Student: The target is the LigA protein: MTSQKTPQTMKPATAAKKLGVYLEATPEEFRDGVVSRDELNELQANPPQWLTDLRRNGPHPRQVVATKLGVSIGGLARGGVTEALTTDQIEALKTENPDWLVHERETQAEFRDEQQRLKDREANPPAKPAAKAAAKPKAKAKPKARSR

The starting minibinder is: SRLVDRAMELYERVADEAERRGGKKERMKRLLQRRIDDFKRVVKKIEPEGMIDVLDQIMREVLGASESQLDEFDRLTQAMSEEEQREFLRRVAQ

The predicted pose of the binder on its target:
């Protein structure tokens, strides 16, 4: 018997988000009720053709478009992308490579790099220096003895 | 509205949990502040539904919200009228 802390059912919009697909492009049957956790798990394990096709070709929801372009969702908005895009449209946009996309990719890359540094520091906190003076900036003179 | 109040409480809870997990590191605060500033810059330029998607990304990617918290966020925001969504987003941007 498995203990569950998450809801047993979800709205189609939430299920579509978990599947990575644009809700309005899904079959009417999918949208016509609630989605159980078992149904979601079955779709993930044995994706039907409509799911495979949507994941491949789109149209894709904002979250997926942003990921595929390497930008934040806010970056999409600044670039004027407000609708779902197909894979072909995403590739065309990448080929065009407009200035806003270049800028937003750089912004997102800087953000991701900083986020990764934070994760690395939390997972592997700085160790004591291994016999070098690596602690000189802060620990060498003890804080109480130095002016900052 | 009660839906707006509940969504604010959820957002604040998620933010508090993120602060506890990441500690009180300046870098985590700067990362969050950059995303909040970005949110404030675009909140008036895009329809509420799109801005809720921006906030969803912040909760997921920056604040580390659980799937159940994101599901609840979806339930609350999908039940809101457009006016309630605007009020909620306004409060978050404060």
């Amino acid at each position: 018997m498995t203990s569950q802390k998450t809801p047993q059912t979800m709205k189609p919009a939430t299920a579509a988000k978990k599947l990575g697909v644009y809700l309005e492009a899904t079959p009417e049957e999918f949208r016509d009720g609630v989605v159980s956790r078992d149904e979601l798990n079955e779709l993930q394990a044995n994706p039907p053709q409509w799911l495979t096709d949507l994941r491949r070709n789109g149209p894709h929801p904002r979250q997926v478009v942003a990921t595929k372009l390497g930008v934040s969702i806010g970056g999409l908005a600044r670039g004027g992308v407000t609708e779902a895009l197909t894979t072909d449209q995403i590739e065309a946009l990448k080929t065009e490579n407009p200035d806003w996309l270049v800028h937003e990719r750089e912004t997102q890359a800087e953000f991701r790099d900083e986020q990764q540094r934070l994760k690395d520091r939390e997972a592997n906190p700085p160790a004591k220096p291994a016999a070098k003076a690596a602690a000189k900036p802060k620990a060498k003179a003890k804080p109480k003895a130095r002016s900052r | 509205s009660r839906l707006v109040d509940r969504a604010m409480e959820l957002y604040e809870r998620v933010a508090d949990e993120a602060e506890r997990r990441g500690g009180k590191k300046e870098r985590m605060k700067r990362l969050l502040q950059r995303r909040i500033d970005d949110f404030k810059r675009v909140v008036k330029k895009i329809e509420p539904e799109g801005m809720i998607d921006v906030l969803d990304q912040i909760m997921r990617e920056v604040l580390g919200a659980s799937e159940s918290q994101l599901d609840e966020f979806d339930r609350l925001t999908q039940a809101m009228s457009e006016e309630e969504q605007r009020e909620f987003l306004r409060r978050v941007a404060q």

Tutor: Every structure and every effect on binding discussed here comes from computation rather than experiment.

Student: How would binding shift if the binder took on E49Y?

Tutor: It is predicted to weaken sharply. The binder's Glu49, in helix 3, only grazes the target's Arg62, and the tyrosine mutant has no reliable bound structure. A bulky ring may fit poorly here, though so faint a contact explains little.

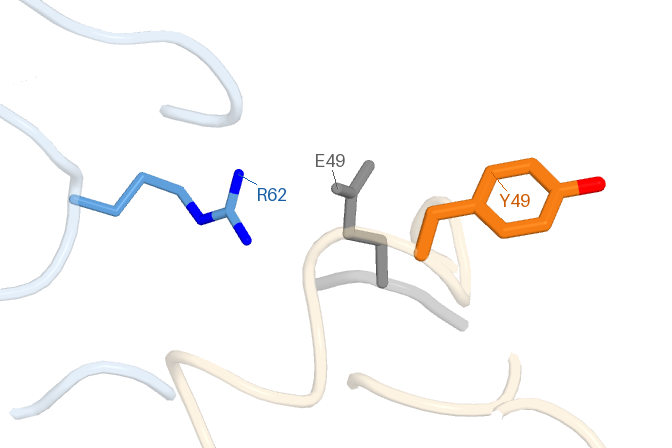
E49Y beside the target's Arg62, with the old side chain gray, the new one orange and target residues blue. In every panel, a dashed line is a polar contact in that particular model; the discussion ignores those that don't recur across predictions.

Student: Tell me whether D38Q raises binding.

Tutor: It doesn't; predicted binding falls steeply. Asp38, in the binder's helix 2, forms a salt bridge with the target's Arg78. Neutral glutamine cannot supply that charge pairing, which may be why the mutant finds no convincing placement.

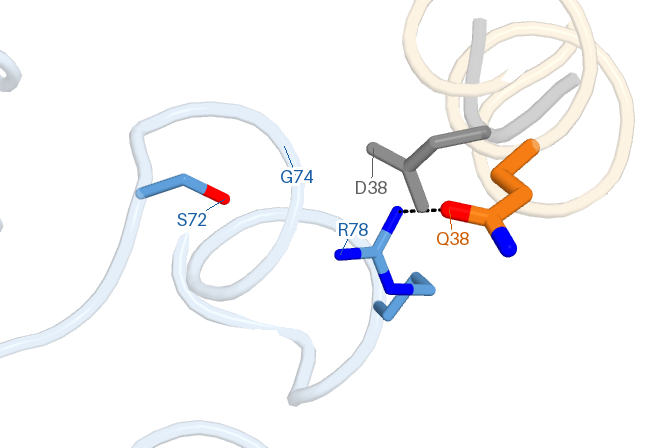
D38Q with the target's Ser72, Gly74 and Arg78.

Student: Does D74Q disrupt the binder's association with the target?

Tutor: Yes, modelled association is weaker. Asp74, in the binder's helix 4, pairs with the target's Lys17. Glutamine gives up that salt bridge, but the mutant's position is too uncertain to establish this as the cause.

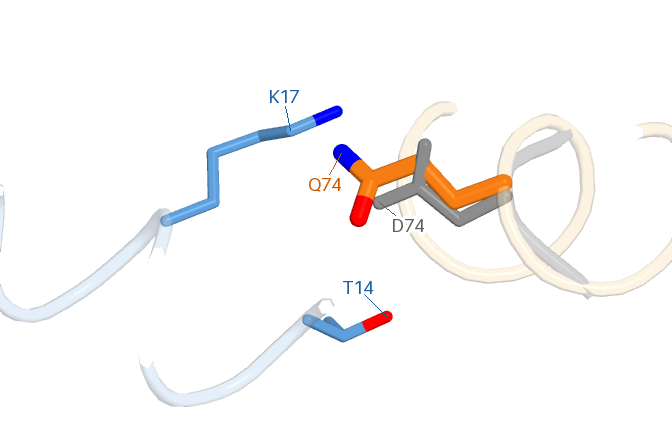
D74Q laid onto the starting design's pose, near the target's Thr14 and Lys17.

Student: Is there any binding benefit from G50V?

Tutor: Yes, a large predicted benefit. Gly50, in the binder's helix 3, hardly reaches the target's Arg62, whereas valine rests against both Arg62 and Thr82, probably filling empty space. Contacts also shift elsewhere: the binder's Lys25 replaces Arg27 and Leu31 against the target's Leu118, and the binder's Met28 meets the target's Phe111. This mutant becomes the template, the design on which substitutions are now made.

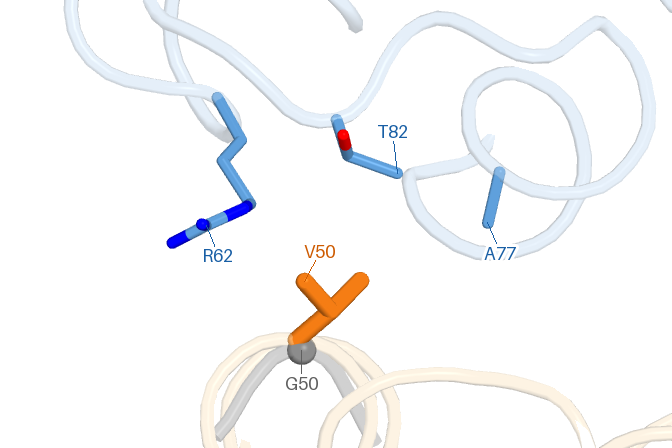
G50V with the target's Arg62, Ala77 and Thr82.

Student: What would Q57K do to binding?

Tutor: It is expected to weaken it greatly. Gln57, in the binder's helix 3, lies against the target's Ser72 and Ile73 and hydrogen-bonds to the Ile73 backbone. With lysine, no dependable complex emerges. A longer, positive side chain that cannot accept hydrogen bonds plausibly suits this stretch of backbone poorly.

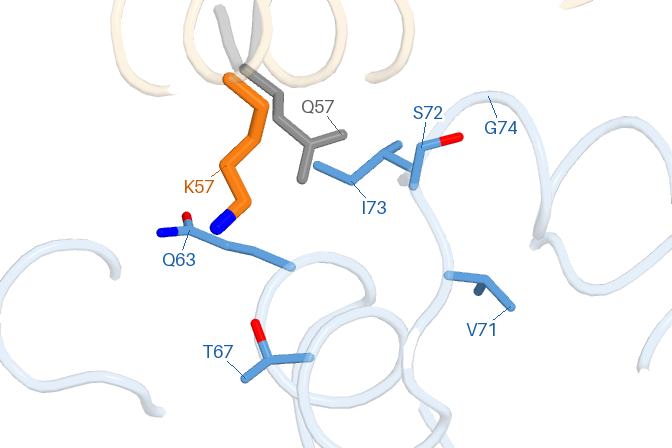
Q57K with nearby target residues, including Ser72, Ile73 and Gly74.

Student: Say whether L32G raises binding.

Tutor: It does, in the prediction. Leucine and glycine alike only brush the target's Phe111 from the binder's helix 2, and the binder's Glu61 loses a backbone hydrogen bond with the target's Gln115. These contacts don't explain the gain. The template now carries G50V/L32G.

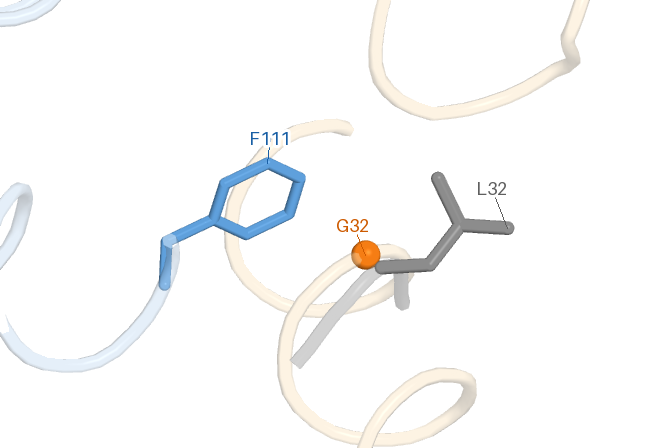
L32G beside the target's Phe111.

Student: Does D38V disrupt association?

Tutor: Yes, predicted association suffers. In this template the binder's Asp38 leans on the target's Arg78 without a salt bridge, and valine does likewise. However, the binder's Asp53 loses its packing against the target's Arg62 and its hydrogen bond to Gln63. As glutamine also fares poorly, a negative charge near Arg78 seems useful.

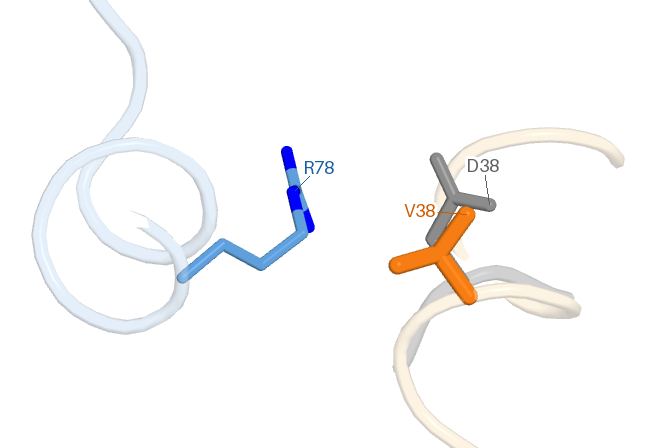
D38V beside the target's Arg78.

Student: Any benefit to binding from V50E?

Tutor: None. It's a severe predicted liability. The binder's Val50 nestles against the target's Arg62 and Thr82, while the glutamate mutant cannot be placed with confidence. Despite the nearby arginine, this spot appears to favor nonpolar packing, perhaps because burying a carboxylate is costly.

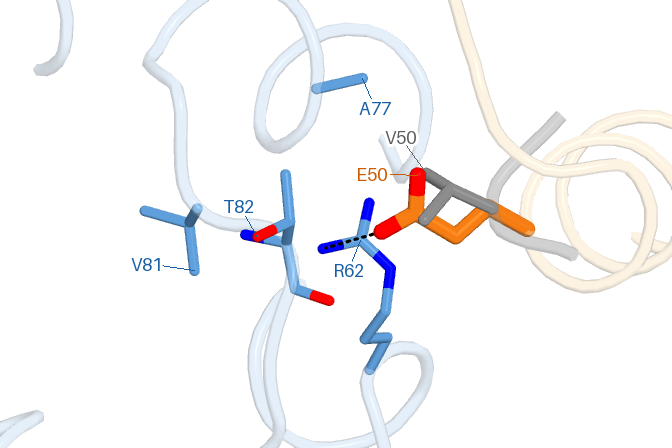
V50E with the target's Arg62, Ala77, Val81 and Thr82.

Student: How would binding respond to V50I?

Tutor: It is predicted to stay about level. Isoleucine touches the same target residues, Arg62 and Thr82. Both side chains are branched and hydrophobic, and the extra carbon apparently adds little. The template keeps valine.

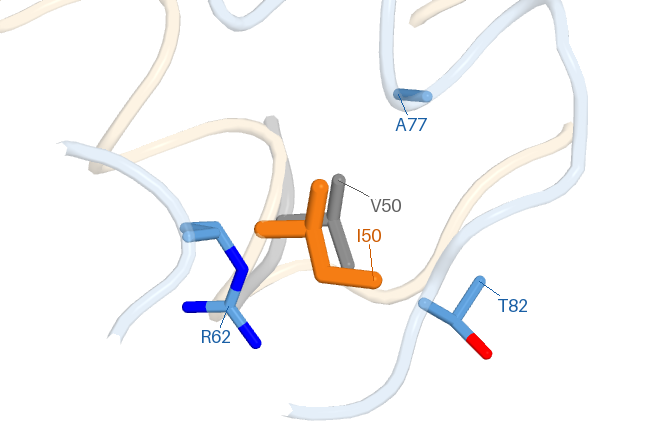
V50I with the target's Arg62, Ala77 and Thr82.

Student: Does E49Q raise binding?

Tutor: It doesn't; computed binding is essentially flat, so the binder keeps Glu49. Glutamine, like glutamate, just skims the target's Arg62. The charge therefore looks dispensable, and tyrosine's trouble more likely lies in its size or shape.

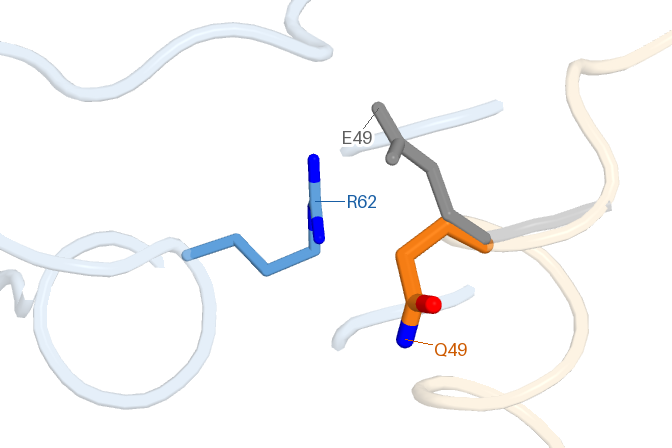
E49Q beside the target's Arg62.

Student: Does Q57E disturb the association?

Tutor: No, modelled association is about the same. Glutamate retains the contacts with the target's Ser72 and Ile73 and adds a hydrogen bond to the Gly74 backbone, while the binder's Glu61 gains one to the target's Gln115. Unlike lysine, both glutamate and glutamine accept hydrogen bonds, which may be what matters. Gln57 stays.

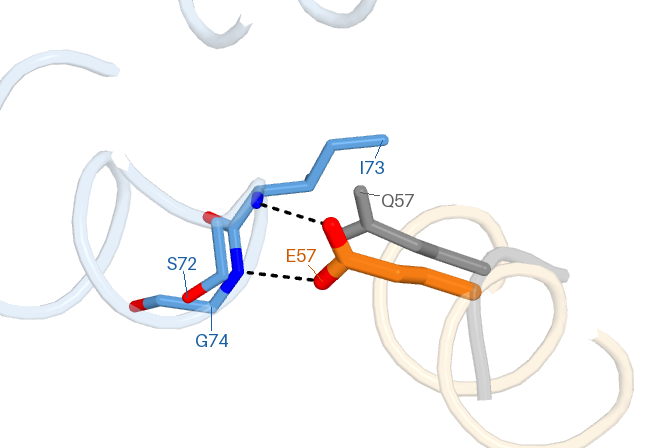
Q57E with the target's Ser72, Ile73 and Gly74.

Student: Does D74Y bring any binding benefit?

Tutor: Neither benefit nor harm is predicted. Tyrosine trades the salt bridge with the target's Lys17 for packing against Thr14. The binder's Asp71 and Gln78 also lose their links to the target's Lys18 and Thr14, respectively. The ring's contact may offset the losses in a way that glutamine at position 74 cannot. The template is unchanged.

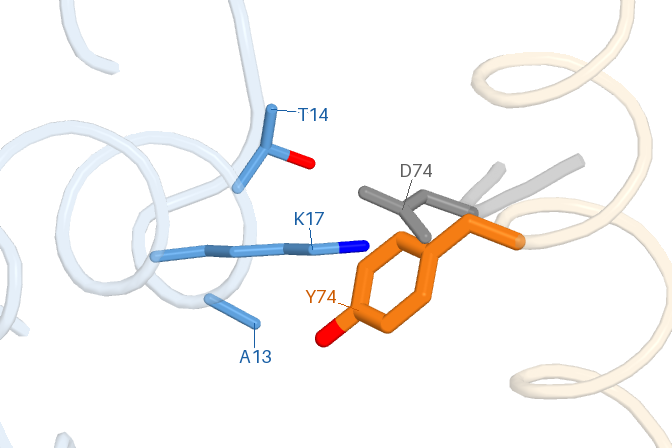
D74Y with the target's Ala13, Thr14 and Lys17.

Student: How would binding change with D53Y?

Tutor: It is expected to drop sharply. Asp53, in the binder's helix 3, sits against the target's Arg62 and Ile73, forming a salt bridge with Arg62 and a hydrogen bond with Gln63. The mutant has no trustworthy bound arrangement, probably because a large neutral ring cannot reproduce that network.

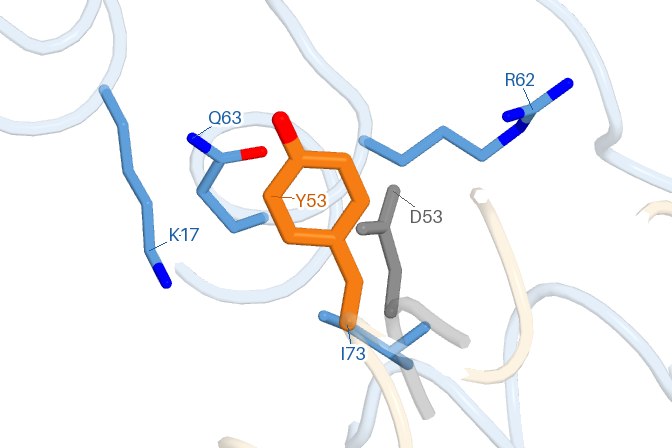
D53Y with the target's Lys17, Arg62, Gln63 and Ile73.

Student: Tell me whether L31R improves binding.

Tutor: It doesn't; it lowers predicted binding. Leu31, in the binder's helix 2, presses against the target's Glu110, Phe111 and Glu114. Arginine keeps the last two and forms a salt bridge with Glu114. But the binder's Arg27 loses its bridge to Glu110 and its packing against Glu114, and the binder's Lys25 leaves the target's Leu118. The new pairing seems to cost more than it earns.

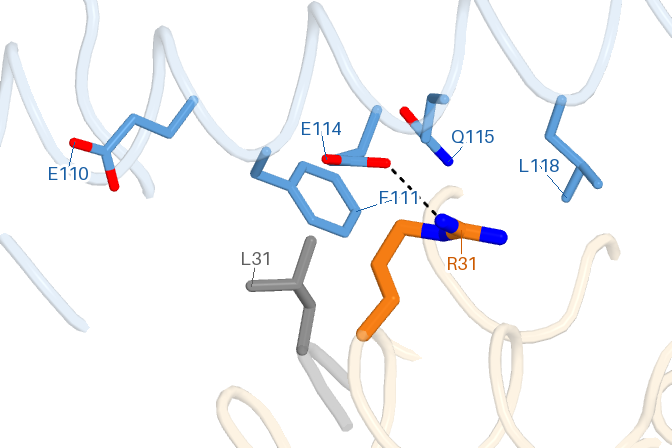
L31R with the target's Glu110, Phe111, Glu114, Gln115 and Leu118.

Student: Is association disrupted by R35M?

Tutor: Yes, strongly, according to the prediction. Arg35, in the binder's helix 2, hydrogen-bonds to the target's Gln108 and lies against Phe111; methionine keeps only the Phe111 contact. The binder's Arg27 and Leu31 also lose contacts with the target's Glu110, as does the binder's Met28 with the target's Gln115. That wider loosening may account for the drop.

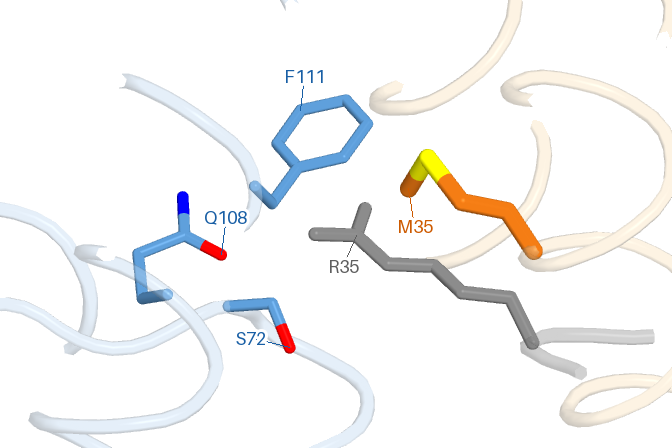
R35M with the target's Ser72, Gln108 and Phe111.

Student: Any binding benefit from R35Q?

Tutor: No predicted benefit, and no harm, so Arg35 stays. Glutamine still meets the target's Phe111 but lacks the bond to Gln108, and the binder's Asp53 loses its bond to the target's Gln63. Losing the Gln108 bond thus cannot by itself explain methionine's result. A polar side chain may better preserve the neighboring contacts.

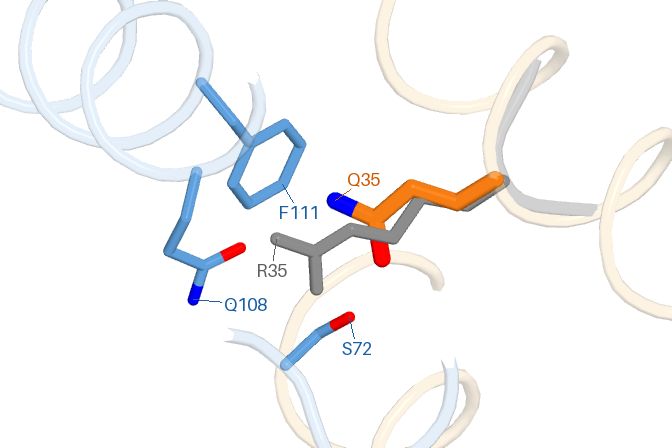
R35Q with the target's Ser72, Gln108 and Phe111.

Student: Which design ranks best overall?

Tutor: The G50V/L32G mutant, which has a confidently modelled interface and far better predicted binding than the start: SRLVDRAMELYERVADEAERRGGKKERMKRLGQRRIDDFKRVVKKIEPEVMIDVLDQIMREVLGASESQLDEFDRLTQAMSEEEQREFLRRVAQ

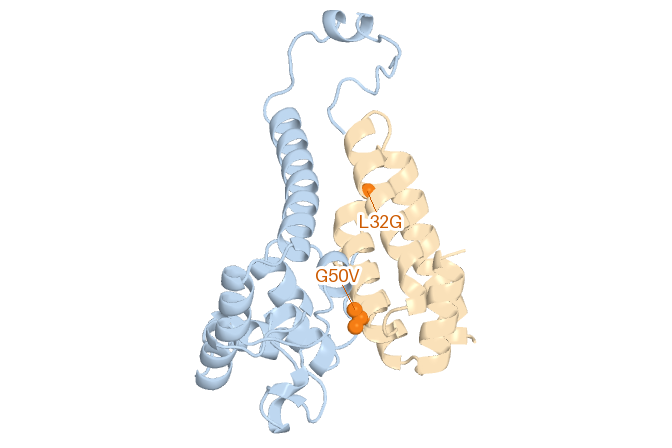
The whole final complex, with the target pale blue, the binder pale orange and the G50V/L32G substitutions as orange spheres.

Student: What does this target want from a binder?

Tutor: On the binder's helix 3, the predictions favor valine or isoleucine at 50 against the target's Arg62 and Thr82, aspartate at 53 for the target's Arg62 and Gln63, and glutamine or glutamate at 57 for the backbone around the target's Ile73.

On helix 2, they favor leucine at 31 and arginine or glutamine at 35 around the target's Phe111, with aspartate at 38 near the target's Arg78. Glycine outranks leucine at 32, for unclear reasons. On helix 4, position 74 can use aspartate to pair with the target's Lys17 or tyrosine to rest on its Thr14.

They disfavor tyrosine at binder positions 49 and 53, glycine or glutamate at 50, lysine at 57, arginine at 31, methionine at 35, glutamine or valine at 38, and glutamine at 74. In particular, they argue against trading a well-packed hydrophobic side chain for a charged one merely because the target has an opposite charge nearby.